Q: How does a helical minibinder grip a site where small strand residues and a leucine lie among charged side chains? The target is a bacterial nuclear transport factor 2 family protein.

Target: MQDAIAELEERLRQAMLASDVAALDELIADDLVFTLPTGALANKQMDLDAHRSGSEKLTAVKFLERQVQIYDKVAIVTVKTELAGTYEGENLTGTYRYTRVWAQPQGRWQIVAGHVSRVL

Starting binder: SKRKKELFKRLEEYSGPYGEAFRVLREEKDKLTEEDREELTEKIDDHEDHMYDVQKNVNEMSEEEFEEAVDRAEEMYDEIMEFIEEVLQ

Here is the predicted structure of the unmutated complex.
């Protein structure tokens, strides 16, 4: 089970880096709630639109210090991430830490919630 | 500056053929030796490392240094695409 989540996390990393909207659509639950570094909330459509439009363009996504905790049918992932890229023309490059919650709302593992903070 | 905006546009254009490279690693593995897969993965990693370094340090770069970094990103992009073309022949 931890291996399955690790494989999904690598698939997510590749999808983010490639702006692979079809893969992101599969990996992300329809009712996702994601908290941004500013404290603002984003949903699945906003994330897919950012990749689809190119307003978010990542050029490096490197996972460090990944930890996976399994609680029955829920998995909590924390991962330090070195990101490079731009968002709406602004350089977002830096070190971040994600918390992602995976669950199975449609009978397969999907991201249902998450939060990202900047590591200072 | 106008020059740095031009260079950023080039950098974004050559921000890696990651979609095609990952597709090849995932969907064309029968055409790749283990050595091919390792080399392609290393080329992807090297490109990401370069992009991180450039974008992390861009405010400390001269326009000349930034242009050289963008030229290198374009070379690495081309090297990945040429490698893919070669292994898929």
């Amino acid at each position: 089970m931890q291996d399955a989540i690790a494989e999904l996390e690598e698939r997510l990393r590749q999808a983010m880096l490639a702006s692979d909207v079809a893969a992101l659509d599969e990996l992300i639950a329809d009712d996702l709630v994601f908290t941004l570094p500013t404290g603002a909330l984003a949903n699945k459509q906003m994330d897919l639109d950012a990749h689809r439009s190119g307003s978010e363009k990542l050029t490096a996504v490197k996972f460090l210090e990944r930890q996976v905790q399994i609680y029955d049918k829920v998995a909590i992932v924390t991962v330090k991430t070195e990101l490079a890229g731009t968002y709406e023309g602004e350089n977002l490059t830096g070190t971040y830490r994600y918390t992602r919650v995976w669950a199975q709302p449609q009978g397969r593992w999907q991201i249902v919630a998450g939060h990202v903070s900047r590591v200072l | 500056s106008k020059r740095k905006k031009e260079l950023f546009k080039r950098l974004e254009e050559y921000s890696g053929p990651y979609g095609e490279a990952f597709r090849v690693l995932r969907e064309e593995k029968d055409k790749l030796t283990e050595e091919d897969r390792e080399e392609l993965t290393e080329k992807i990693d090297d490109h990401e490392d370069h992009m991180y370094d450039v974008q992390k340090n861009v405010n400390e770069m001269s326009e000349e240094e930034f242009e050289e970094a963008v030229d290198r990103a374009e070379e690495m992009y081309d090297e990945i695409m040429e490698f893919i073309e070669e292994v898929l022949q």

A: It must cover nonpolar surface while satisfying nearby charges and backbone groups. All structures and binding effects here are computed, not measured. Replacements are in the binder, and the residues they touch are the target's. Each mutant is built on and compared with the template, the best design so far.

Q: Helix 2's Tyr18 contacts Leu17, Ala18 and the Thr59 backbone. Helix 3's Glu48 salt-bridges Arg13, hydrogen-bonds to the Val61 backbone and rests against Leu17, Ala60 and Lys62. What's the verdict on Tyr18Phe + Glu48Asp?

A: Unfavorable: much weaker predicted binding, with no reliable pose. Losing the hydroxyl or shortening the acid could break those backbone bonds.

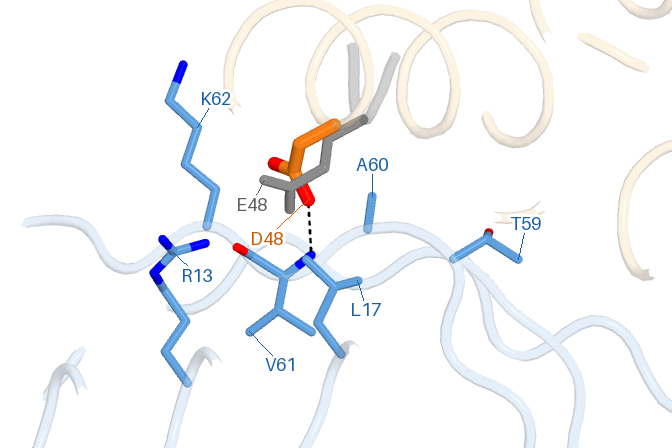
Glu48Asp near Arg13 and Val61, with old side chains gray, new ones orange and target residues blue. Here and below, any dashes link polar atoms that lie close in one sampled model; the description keeps to bonds found in a majority of the models.

Q: Helix 4's Tyr77 and Met81 make no lasting target contact. Is Tyr77Phe + Met81Lys an upgrade?

A: No, a predicted sideways move. Neither new residue engages the target, and the template stays.

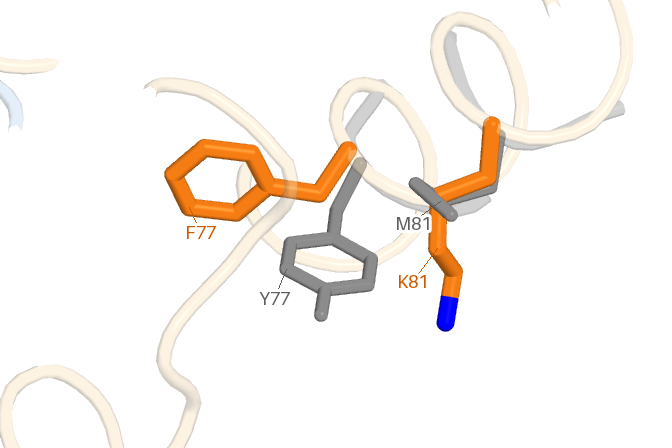
Tyr77Phe + Met81Lys, with no target residue nearby.

Q: In helix 3, Tyr52 covers Glu82, Leu83, Ala84 and Thr93, while Lys56 grazes Thr93. Does Tyr52Thr + Lys56Asn hold the target more firmly?

A: No, far less firmly in the prediction, without a dependable pose. Threonine is probably too small to cover that strand surface.

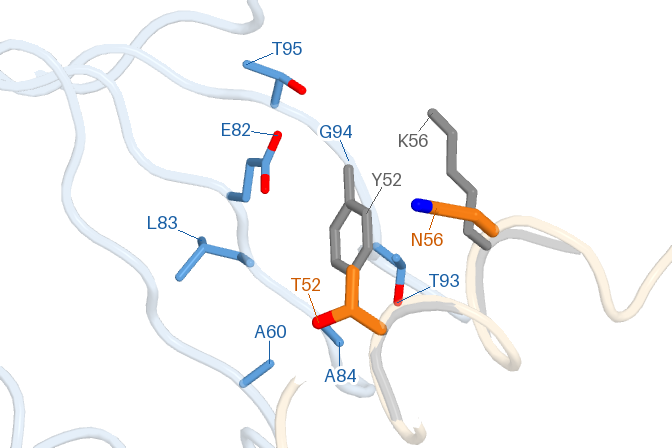
Tyr52Thr + Lys56Asn overlaid on the template pose, near Ala84 and Thr93.

Q: Helix 2's Arg26 sits near the like-charged Arg11, and helix 3's Asp45 brushes Lys62. Would ordering Arg26His + Asp45Leu give me a better binder?

A: No, a much worse one is expected, with uncertain placement. Any relief from repulsion may be outweighed by losing an acid near Lys62.

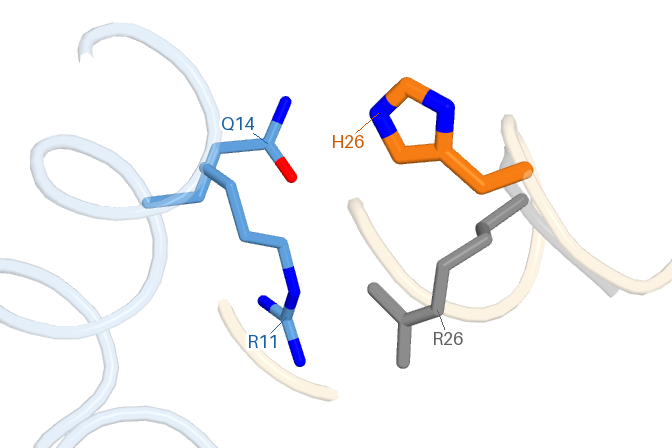
Arg26His overlaid on the template pose, near Arg11 and Gln14.

Q: Helix 2's Phe22 lies against Gln14 and Leu17, and helix 3's Asp49 pairs with Lys62. What's the verdict on Phe22Leu + Asp45Arg + Glu48Asp + Asp49Glu?

A: Strongly unfavorable, with no convincing complex predicted. Reshaping the acidic cluster and adding arginine may spoil its match to Arg13 and Lys62, though the lost ring could also matter.

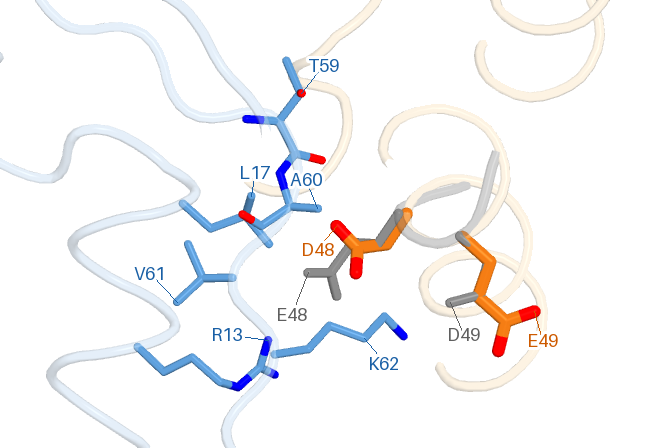
Glu48Asp + Asp49Glu overlaid on the template pose, near Arg13 and Lys62.

Q: Is Arg26Tyr + Asp49Arg, at the positions facing Arg11 and Lys62, an upgrade?

A: No, a large predicted downgrade, with no trustworthy pose. Reversing Asp49's charge plausibly turns attraction to Lys62 into repulsion.

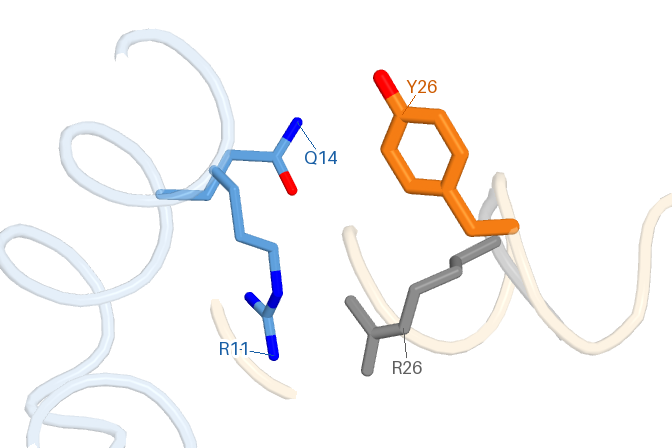
Arg26Tyr overlaid on the template pose, near Arg11 and Gln14.

Q: Helix 1's Tyr14 has no persistent contact, and Ser15 in the following loop leans on Thr59. Does Tyr14Phe + Ser15Gly bind more firmly?

A: Yes, more firmly by prediction, and it becomes the template. Phe14 stays off the target and Gly15 only skims Thr59, so contacts don't explain the gain. Glycine might ease the turn.

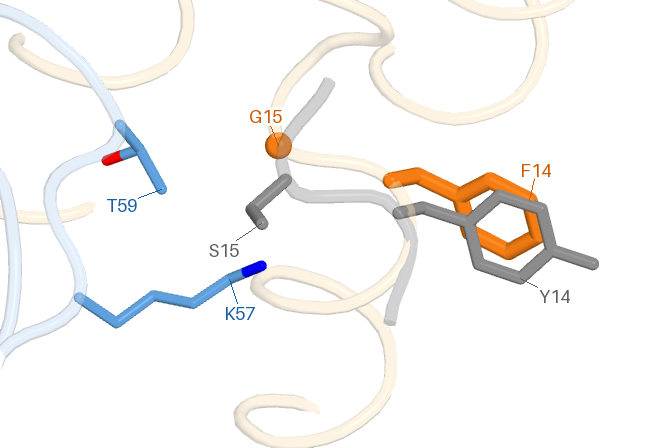
Tyr14Phe + Ser15Gly near Lys57 and Thr59.

Q: Helix 1's Glu12 hydrogen-bonds to Thr86, and Phe22 covers Gln14 and Leu17. Would Glu12Asn + Phe22Tyr give me a better binder?

A: No, a far worse one is predicted. Asn12 touches Thr86 and makes a backbone hydrogen bond with Lys57. Tyr22 keeps Gln14 and bonds to Arg13, while Tyr52 gains Ala60. These additions apparently cannot repay the lost Thr86 bond and Leu17 packing.

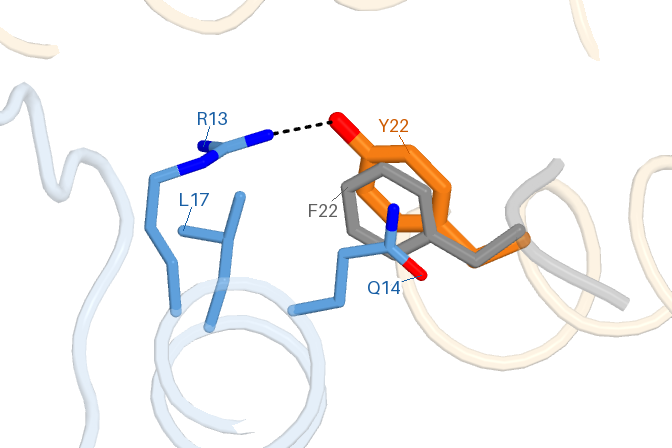
Phe22Tyr near Arg13, Gln14 and Leu17.

Q: Helix 3's Gln55 hydrogen-bonds to Thr59, touches Ala84 and Thr93, and makes a backbone bond with Asn91. Glu48 pairs with Arg13. What's the verdict on Glu48Leu + Gln55Tyr?

A: Unfavorable: much weaker modelled binding. The binder shifts and neither new residue holds a contact, suggesting that the original polar groups help position it.

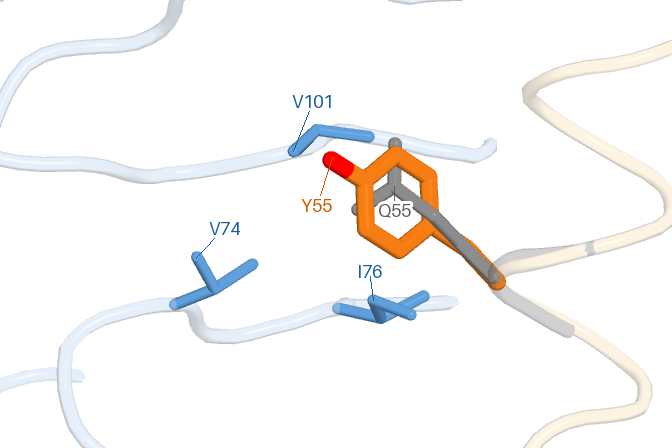
Gln55Tyr with the template overlaid on the mutant's pose, near Val74, Ile76 and Val101.

Q: Met51 rests on Thr59, one helical turn from Glu48. Is Glu48His + Met51Pro an upgrade?

A: No, a steep predicted downgrade, with no settled pose. Histidine forfeits the negative charge, and proline probably distorts helix 3.

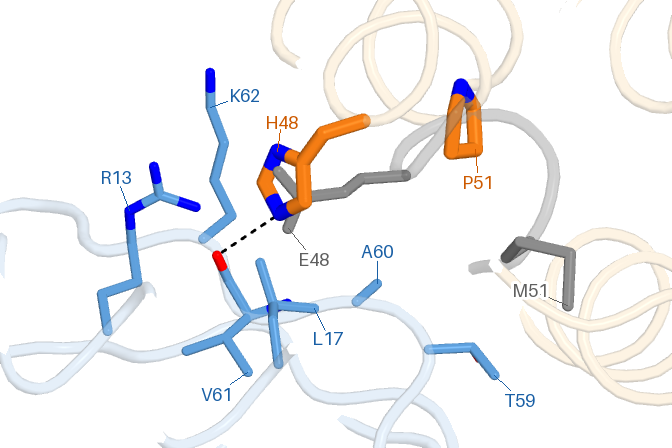
Glu48His + Met51Pro near Arg13, Thr59 and Val61.

Q: Tyr18 and Gln55 both hydrogen-bond to Thr59. Does Tyr18Ile + Gln55His grip more firmly?

A: No, far less firmly, as modelled. His55 preserves glutamine's contacts and adds Gly85, but Ile18 retains only Leu17. That points toward the missing tyrosine, without isolating it.

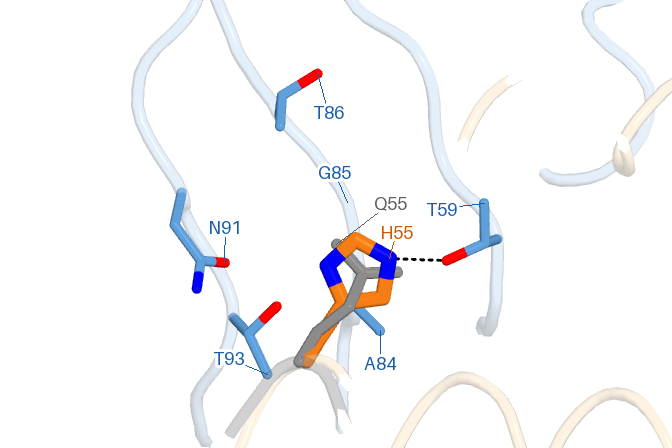
Gln55His near Thr59, Ala84 and Asn91.

Q: Phe22 covers Leu17, and Tyr52 covers the strands. Would Phe22Leu + Tyr52Glu give me a better binder?

A: No, a much worse one is expected, with no credible placement. Two rings disappear, and the new acid may repel the target's Glu82.

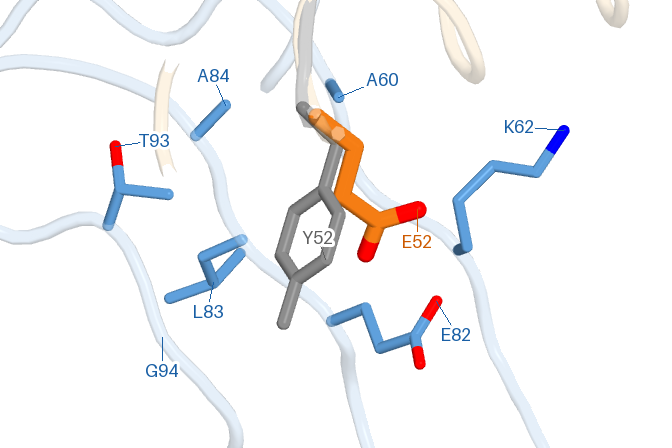
Tyr52Glu overlaid on the template pose, near Glu82 and Ala84.

Q: Helix 1's Phe8 lies on Thr86 and Asn91, while the binder's own Glu82, in helix 4, lacks steady contacts. What's the verdict on Phe8Asp + Tyr18Met + Tyr52Trp + Glu82Asp?

A: Unfavorable: far weaker predicted binding. Asp8 bonds to Thr86 while Glu12 stops doing so, Met18 keeps only Ala18, Trp52 trades Ala84 for Gly94, and Asp82 stays uninvolved. Binder Lys4 gains a salt bridge to Glu90 and Gln55 a bond to Gly85's backbone, but Arg26 approaches Arg11. Lost packing may dominate.

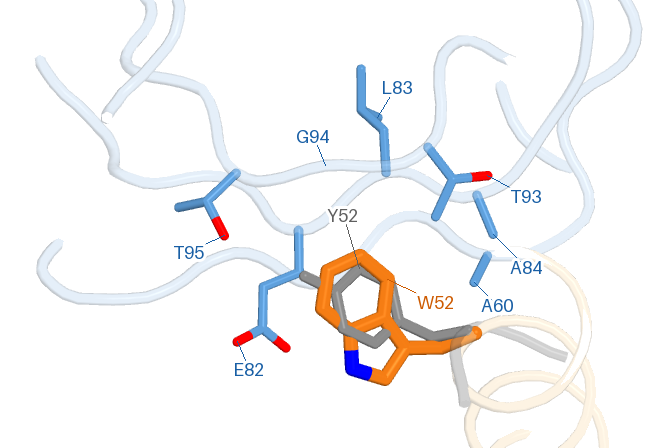
Tyr52Trp near the target's Glu82, Ala84 and Gly94.

Q: Tyr18 and Glu48 each bond to the target's backbone. Is Tyr18His + Glu48Tyr an upgrade?

A: No, a major predicted downgrade, without a reliable pose. Histidine probably lacks tyrosine's reach, and tyrosine cannot replace the salt bridge to Arg13.

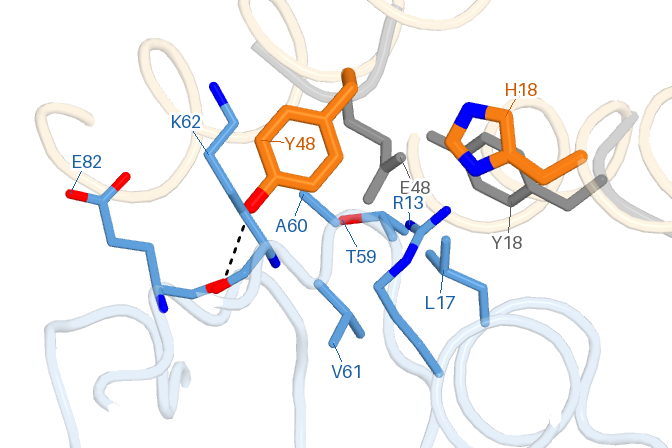
Tyr18His + Glu48Tyr near Arg13, Thr59 and Val61.

Q: Tyr52 covers the strands, and helix 3's Val58 grazes Asn91. Glu34 in helix 3 and Phe83 in helix 4 lack steady contacts. Does Glu34Lys + Tyr52Phe + Val58Tyr + Phe83Tyr bind more firmly?

A: Yes, more firmly in the prediction, making it the template. Phe52 keeps tyrosine's contacts and adds Gly94, Tyr58 merely brushes Asn91, and the others stay clear. The hydroxyl at 52 seems dispensable, but no single replacement can claim the gain.

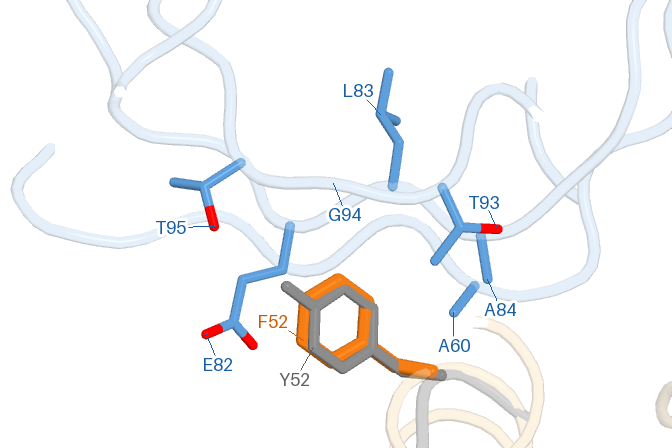
Tyr52Phe near Ala84, Thr93 and Gly94.

Q: Asp45 now salt-bridges Lys62, and Gln55 still bonds to Thr59. Would Asp45Leu + Gln55Asn give me a better binder?

A: No, a far worse one is predicted. Leu45 only grazes Arg13, and Glu48 loses its Lys62 contact. Asn55 keeps its other partners but appears too short to bond to Thr59.

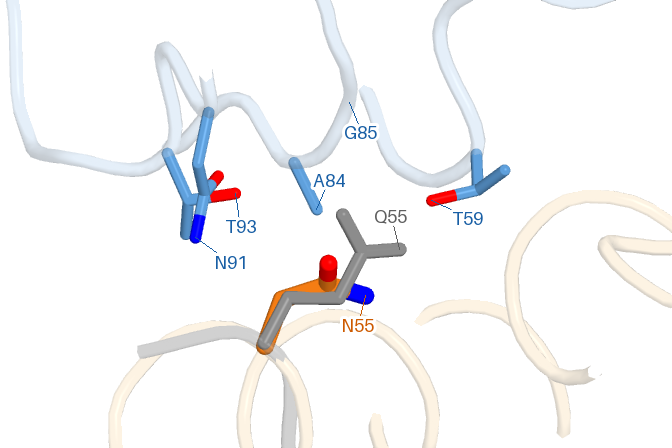
Gln55Asn near Thr59, Ala84 and Thr93.

Q: Phe8 and Glu12 meet Thr86, Arg26 faces Arg11, and Phe52 covers the strands. What's the verdict on Phe8His + Glu12Tyr + Arg26His + Phe52Trp?

A: Unfavorable: weaker predicted binding. His8 keeps only Asn91, and Tyr12 touches Thr86 without bonding to it. Tyr12 and binder Glu13 gain backbone bonds with Lys57, and His26 bonds to Gln14. Tryptophan again misses Ala84, which may add to the losses at Thr86.

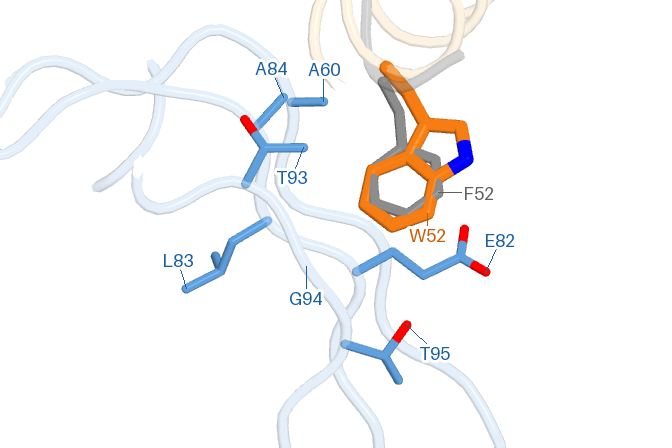
Phe52Trp near Ala84, Thr93 and Gly94.

Q: Helix 2's Gly19 skims Ala18, Phe22 covers Leu17, Met51 meets Thr59, and Lys56 brushes Thr93. Is Gly19Asp + Phe22Lys + Met51Lys + Lys56Leu an upgrade?

A: No, a large predicted downgrade, with no dependable pose. Burying new charges against this surface is probably costly.

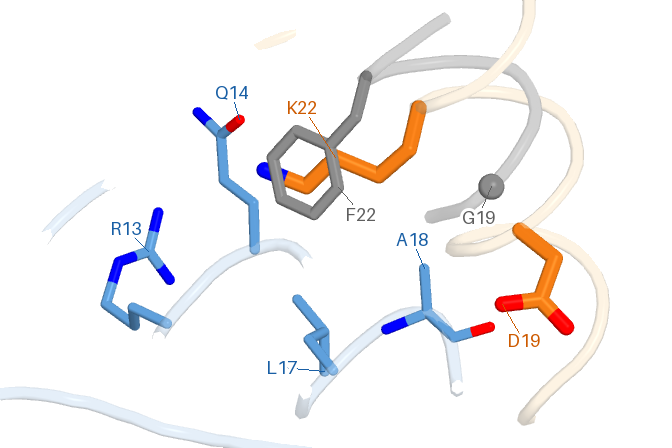
Gly19Asp + Phe22Lys near Gln14, Leu17 and Ala18.

Q: Which design comes out best?

A: The one carrying Tyr14Phe + Ser15Gly + Glu34Lys + Tyr52Phe + Val58Tyr + Phe83Tyr. Its predicted binding is far better than the starting binder's, with a confidently modelled interface.

Final binder: SKRKKELFKRLEEFGGPYGEAFRVLREEKDKLTKEDREELTEKIDDHEDHMFDVQKNYNEMSEEEFEEAVDRAEEMYDEIMEYIEEVLQ

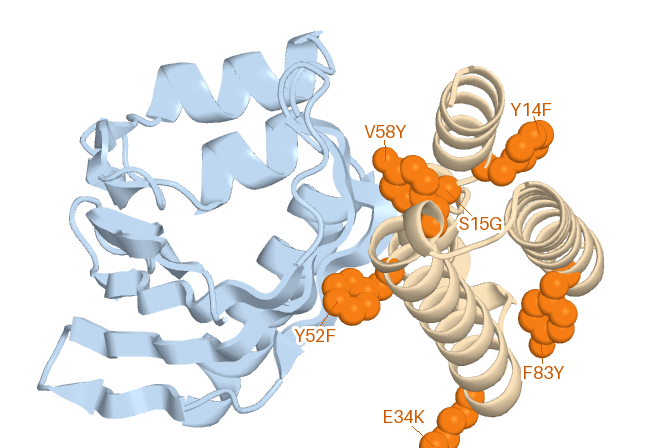
The final complex, with the target pale blue, the binder pale orange and replaced side chains as orange spheres.

Q: What does this target want from a binder?

A: Every mutant combines replacements, so individual preferences are inferences. The predictions favor aromatic cover from Phe8 on Thr86 and Asn91, Phe22 on Leu17, and phenylalanine or tyrosine at 52 over Ala84 and Thr93. They favor Tyr18, Met51 and Gln55 around Thr59, Glu12 bonding to Thr86, and glycine in the loop at 15. Glu48 should reach Arg13 and the Val61 backbone, with Asp45 and Asp49 meeting Lys62.

They argue against removing or reversing those acids, shortening Glu48 or Gln55, placing proline within helix 3, and replacing the contacting rings with small or charged side chains. Extra hydrogen bonds do not appear to compensate when established contacts are lost.